The target is an HTH luxR-type domain-containing protein from Actinomycetes.

Target sequence: METRAGVVVLRGHRELYQRTWHLFDKAREVTFAACDVRTWASHNQPPMQGRIRKLYRPGVLLDPTSAQHARHVAATGAEVRITTRDLNEAIIVDRRVAIIAGGDRTFTVVWIPGVVQGVLTLFNQVWGEAASLEDYERAYGELWAVAPRILELLGSGAPDDGAARAMGISLRTYRRRVDDLMATLGASSRFQAGARARELGLI

Starting nanobody, numbered sequentially along the chain: QVQLVESGGGLVQVGGSLRLSCVVSGSDFRLYLVGWYRQAPGKRREMVADINSFGKTYYAGSVKGRFTISRDNAKKTSYLQMNNVKPEDTGVYYCRLLTFKSYWGQGTQVTVSS

Every structure and every effect on binding described here comes from a model's predictions, and none has been measured.

The first step makes two swaps in the binder, Y32I in CDR1 and F54Y in CDR2. Y32 only grazes the target's Y140, while F54 rests against the target's E142, L143 and R177. The modelled interface deteriorates, so the starting design remains the current lead. The variant has no reliable pose. The added hydroxyl may sit poorly near L143, but either swap could be responsible.

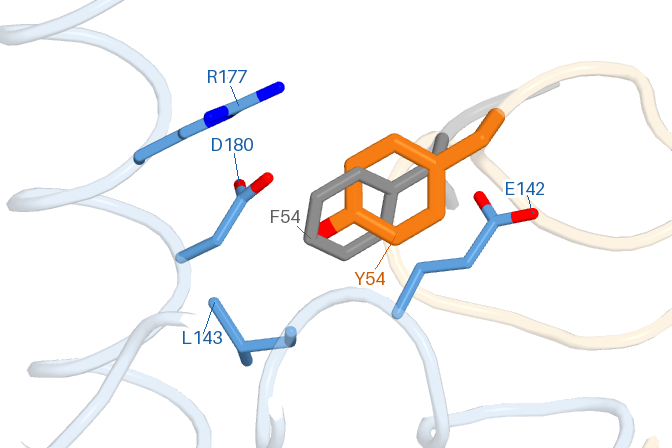
F54Y beside the target's E142, L143, R177 and D180, with the old side chain gray, the new one orange and target residues blue, as in all the close-ups. Each close-up shows one of several predicted models, with close polar atoms joined by dashes; the text follows the consensus of the predictions, so the two can differ.

Next comes K56R, at a CDR2 lysine that forms a salt bridge with the target's E142. Predicted affinity decreases, and the lysine stays. The model cannot place this variant with confidence. Since the charge is preserved, arginine's bulkier, flatter tip may be the difficulty.

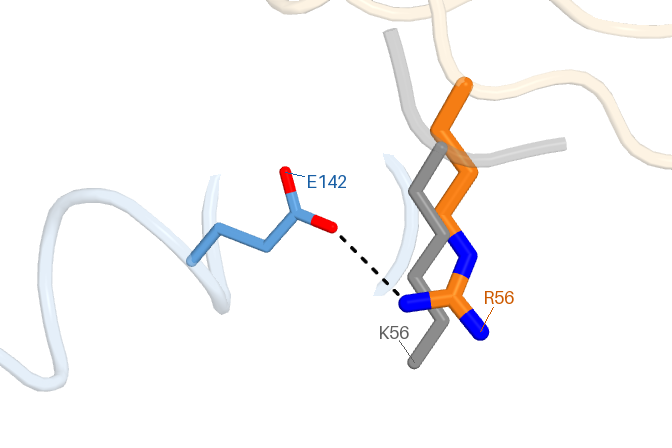
K56R and the target's E142.

N52H and S53L alter neighbors in CDR2. N52 hydrogen-bonds to the target's R138 backbone and to E142, and lies against A139, whereas S53 makes no lasting contact. The pair is predicted to be severely damaging and is dropped. No dependable pose emerges. A histidine ring may not reproduce the small amide's hydrogen bonds, although the leucine could also contribute.

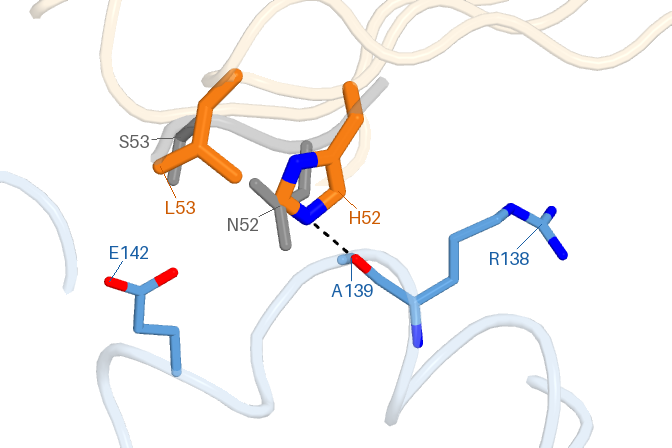
N52H and S53L with the target's R138, A139 and E142.

R30D reverses the charge of a CDR1 residue that pairs with the target's D180. The modelled interface improves, and this variant becomes the current lead. The binder shifts: D30 hydrogen-bonds to the target's S170 and T173, the binder's D28 forms a salt bridge with R172, and its L31 trades A183 for R176. The binder's K56 loses its salt bridge to E142, but its D50 escapes a close approach to the like-charged D135. An acidic CDR1 probably suits this arginine-rich target helix.

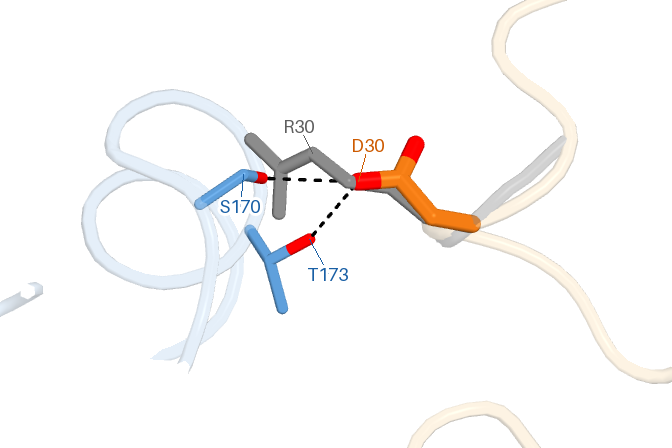
R30D with the target's S170 and T173, the old binder superimposed on the new pose.

F54D puts an acid in place of the binder ring that now lies against the target's E142, L143, V146 and R177. By the model, the variant is far less likely to bind, and F54 is retained. No convincing pose is found. Aspartate presumably leaves L143 and V146 uncovered while bringing negative charge close to E142.

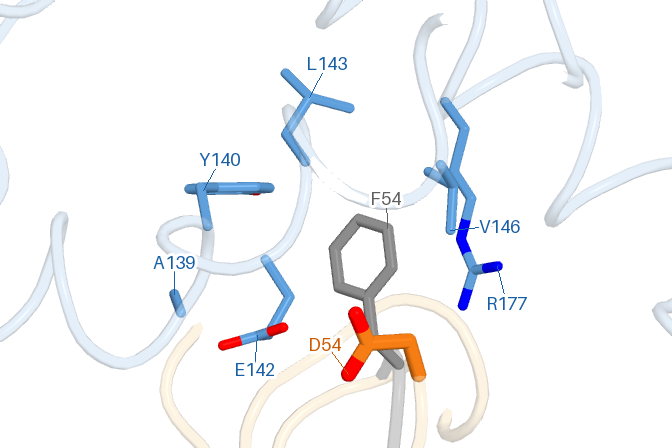
F54D overlaid on the earlier pose, among the target's A139, Y140, E142, L143, V146 and R177.

The following step combines T57E in CDR2 with L98F in CDR3. T57 has no stable contact, and L98 touches the target's D135. Predicted affinity increases, and both swaps enter the current lead. E57 also stays clear of the target, while F98 reaches across A131, D135 and A139. Elsewhere, the binder's framework residue M47 meets R138, its N52 and Y58 gain hydrogen bonds to E142, and its R96 no longer crowds the like-charged R138. Small alanines plausibly leave room for a broad ring, though neither swap is tested alone.

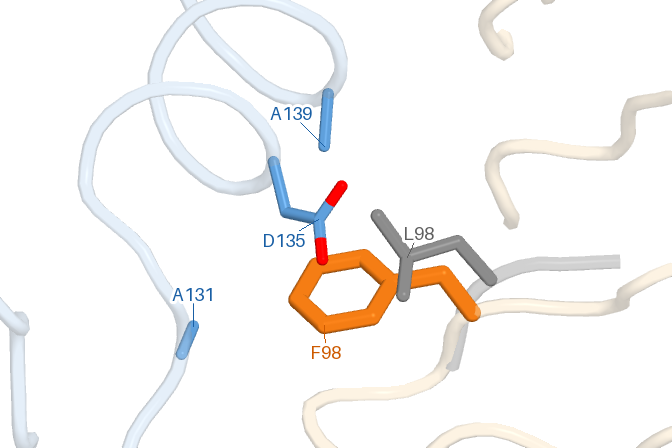
L98F against the target's A131, D135 and A139.

N52I replaces the binder amide that touches A139 and bonds to the target's R138 backbone and E142. The modelled interface deteriorates sharply, so the asparagine stays. The variant lacks a trustworthy pose. Isoleucine is similar in size, but its branched side chain cannot form hydrogen bonds, which suggests that this site needs precisely placed polar atoms.

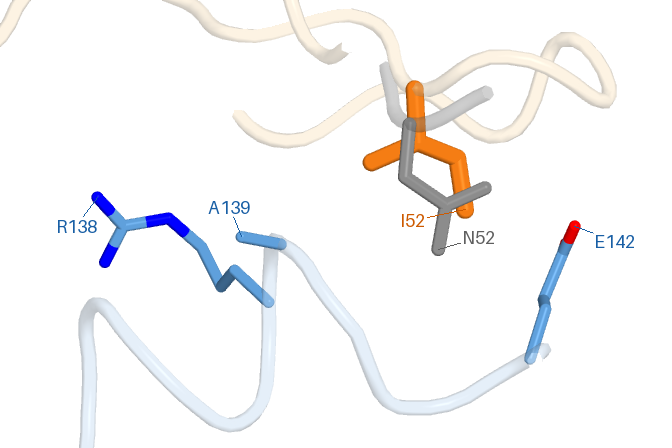
N52I near the target's R138, A139 and E142.

F54P and Y58P both fall in CDR2. F54 contacts the target's E142, L143 and R177, and Y58 leans on R138 while hydrogen-bonding to E142. Predicted affinity falls steeply, and neither swap is kept. The model settles on no clear pose. Both aromatic rings are gone, and the prolines may also distort the CDR2 backbone.

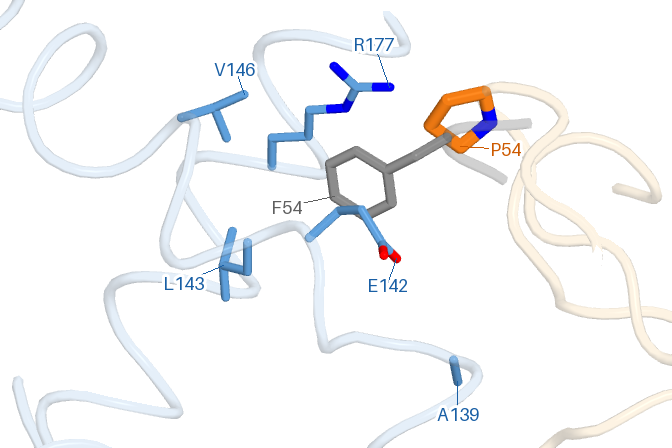
F54P overlaid on the earlier pose, with the target's A139, E142, L143, V146 and R177.

L33P changes a CDR1 leucine that sits against the target's R138 and A139. The swap is predicted to be highly damaging, leaving the current lead unchanged. The binder's placement becomes uncertain. Proline has less reach and no backbone NH, so it probably weakens both the contact and the strand beneath it.

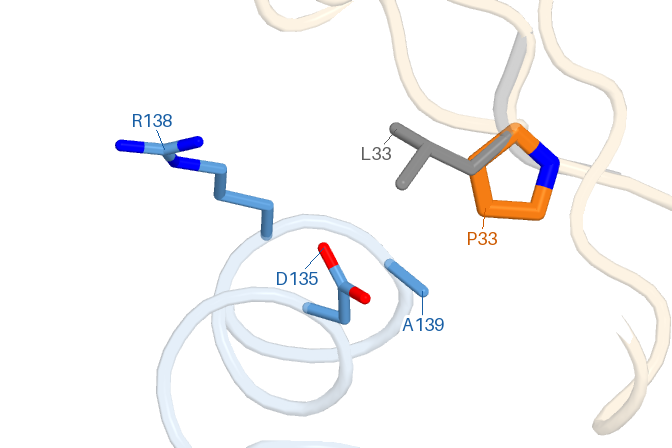
L33P overlaid on the earlier pose, near the target's D135, R138 and A139.

L33M changes that same leucine, again at the target's R138 and A139. The model rates this variant more likely to bind, and it becomes the current lead. M33 keeps the same partners, and the binder's L31 gains contact with T173. A flexible, unbranched nonpolar chain may fit more comfortably, though the contacts alone say little about why.

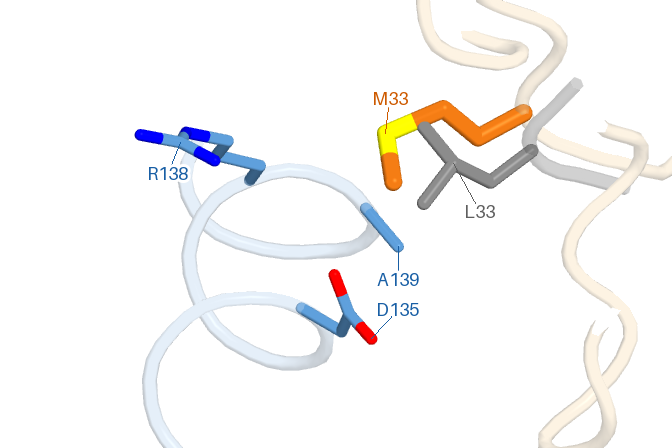
L33M near the target's D135, R138 and A139.

In CDR3, R96N accompanies F98R. R96 forms a salt bridge with the target's D135, and F98 covers A131, D135 and A139. The modelled interface deteriorates greatly, and both swaps are discarded. No credible pose remains. Asparagine cannot supply the charge, and arginine is probably a poor cover for the alanines, but the two effects cannot be separated.

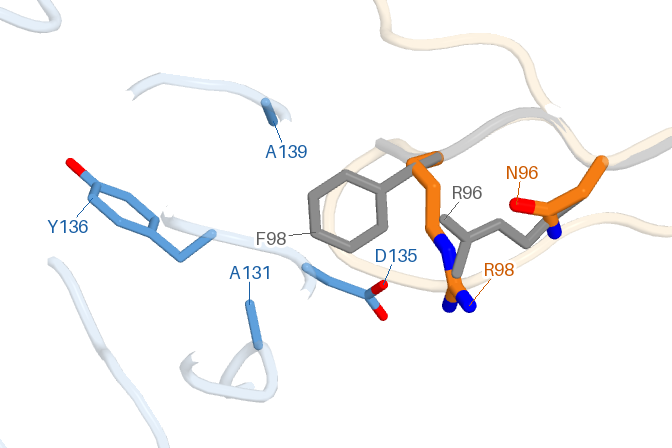
F98R and R96N overlaid on the earlier pose, with the target's A131, D135, Y136 and A139.

D28N and R96K each alter a salt bridge, from the binder's D28 to the target's R172 and from its R96 to D135. A large decrease in predicted affinity follows, and the current lead stands. The pose is unresolved. N28 has no charge, and lysine may lack the reach and hydrogen-bond geometry of arginine. Either could explain the result.

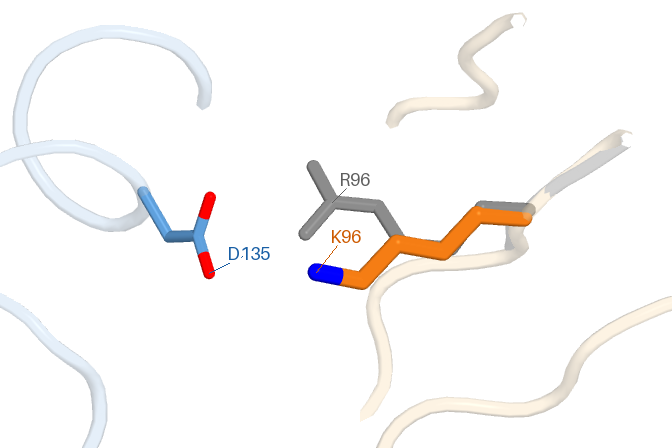
R96K overlaid on the earlier pose, with the target's D135.

Y32W and N52Y enlarge two binder side chains. Y32 now just brushes the target's R176, while N52 holds the R138 backbone, A139 and E142. The variant is much less likely to bind, by the model, and is set aside. It cannot be positioned reliably. Tyrosine is probably too large for the site N52 occupies, in keeping with the other swaps there, though W32 may share the blame.

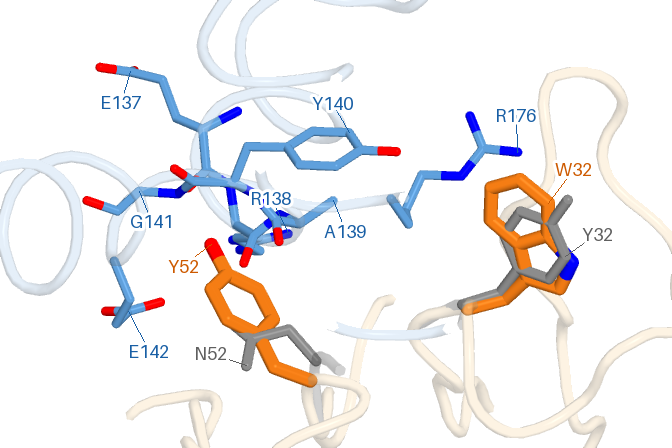
N52Y and Y32W overlaid on the earlier pose, with the target's E137 through E142 and R176.

Y58D swaps the CDR2 tyrosine that lies along the target's R138 and hydrogen-bonds to E142. This is predicted to be very damaging, so Y58 remains. The model offers no firm pose. Although aspartate might attract R138, it gives up the ring's surface and probably meets repulsion from E137 and E142.

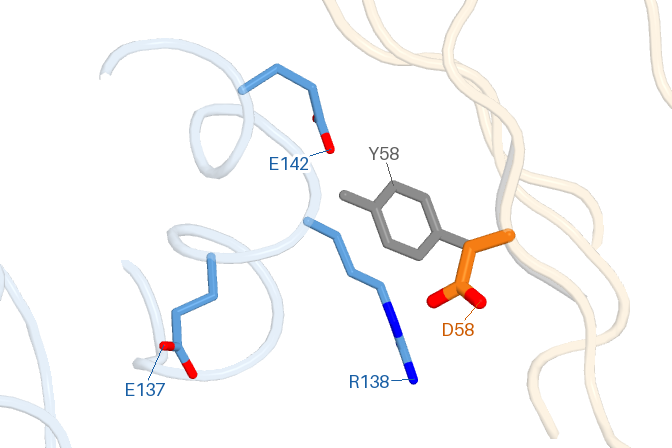
Y58D overlaid on the earlier pose, with the target's E137, R138 and E142.

F54E returns to the binder ring that contacts the target's E142, L143, V146 and R177. Predicted affinity drops heavily, and the swap is not adopted. E54 does form a salt bridge with R177, but it sits near the like-charged E142 and gives up the nonpolar contacts. The binder's N52 and K56 also lose their hold on E142, and its L31 leaves T173. The new ion pair evidently does not repay these losses.

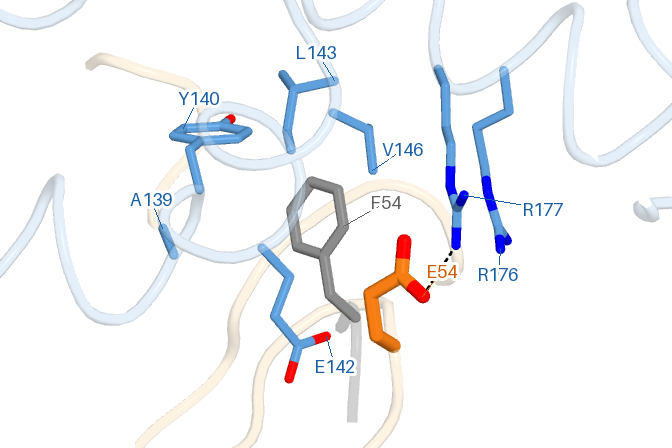
F54E among the target's A139, Y140, E142, L143, V146, R176 and R177.

L31N is paired with F54W. The binder's L31 lies against the target's R172, T173 and R176, and its F54 against E142, L143, V146 and R177. The modelled interface deteriorates, and the current lead is kept. N31 only skims D180, while W54 retains the old ring's partners except V146. The binder's Y37 gains a hydrogen bond to D135, but its D30 loses a salt bridge with R172 and its Y58 the bond to E142. Losing the leucine's nonpolar surface is a plausible cause, although the larger ring may matter too.

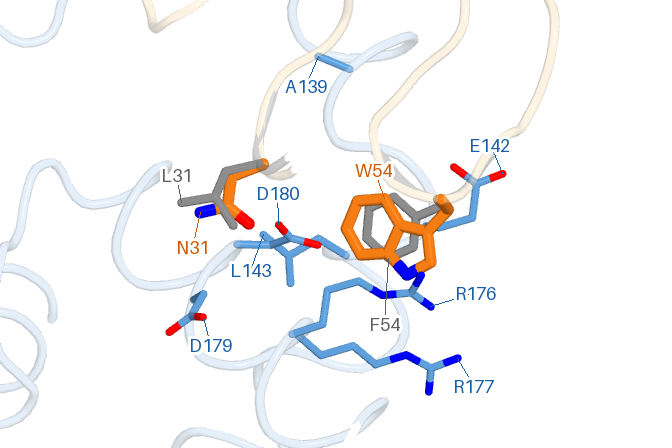
F54W and L31N with the target's A139, E142, L143, R176, R177, D179 and D180, the old binder superimposed on the new pose.

The best design overall carries R30D, L33M, T57E and L98F. The model considers it far more likely to bind than the starting nanobody, with moderate confidence in its interface.

Final sequence: QVQLVESGGGLVQVGGSLRLSCVVSGSDFDLYMVGWYRQAPGKRREMVADINSFGKEYYAGSVKGRFTISRDNAKKTSYLQMNNVKPEDTGVYYCRLFTFKSYWGQGTQVTVSS

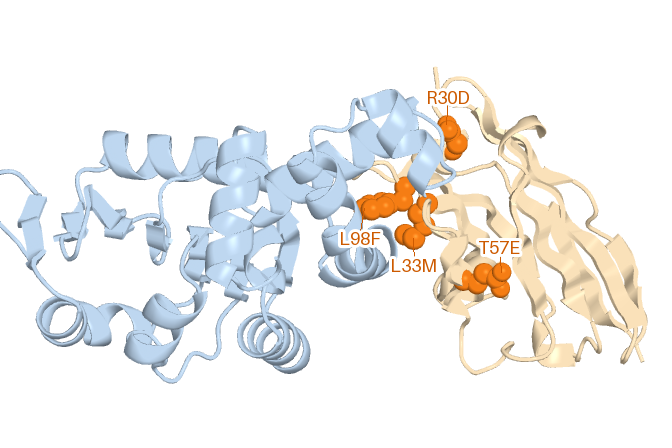
The final complex, with the target pale blue, the binder pale orange and the side chains that differ from the start as orange spheres.

The predictions favor a binder that grips two helical stretches of this target. Along D135 to V146, they favor a small hydrogen-bonding amide at binder position 52 for the R138 backbone and E142, and a phenyl ring at 54 over L143 and V146. Tyrosine at 58 suits R138 and E142, lysine is preferred to arginine at 56, and flexible, nonpolar methionine at 33 suits R138 and A139. The best design also pairs its D50 with the target's R138 and its R96 with D135, lays F98 across A131 and A139, and rests F100 on T84, A131 and Y136. Along R172 to R176, the predictions favor acids at binder positions 28 and 30, with leucine at 31. Support for 28, 31, 96 and 98 comes only from contacts and paired swaps.

The model disfavors acids at 54 and 58, near the target's E142, along with bulky or nonpolar replacements at 52 and prolines at the contact positions tried. Matching a nearby charge appears to help only when it does not sacrifice a well-fitted ring or the hydrogen bonds around it.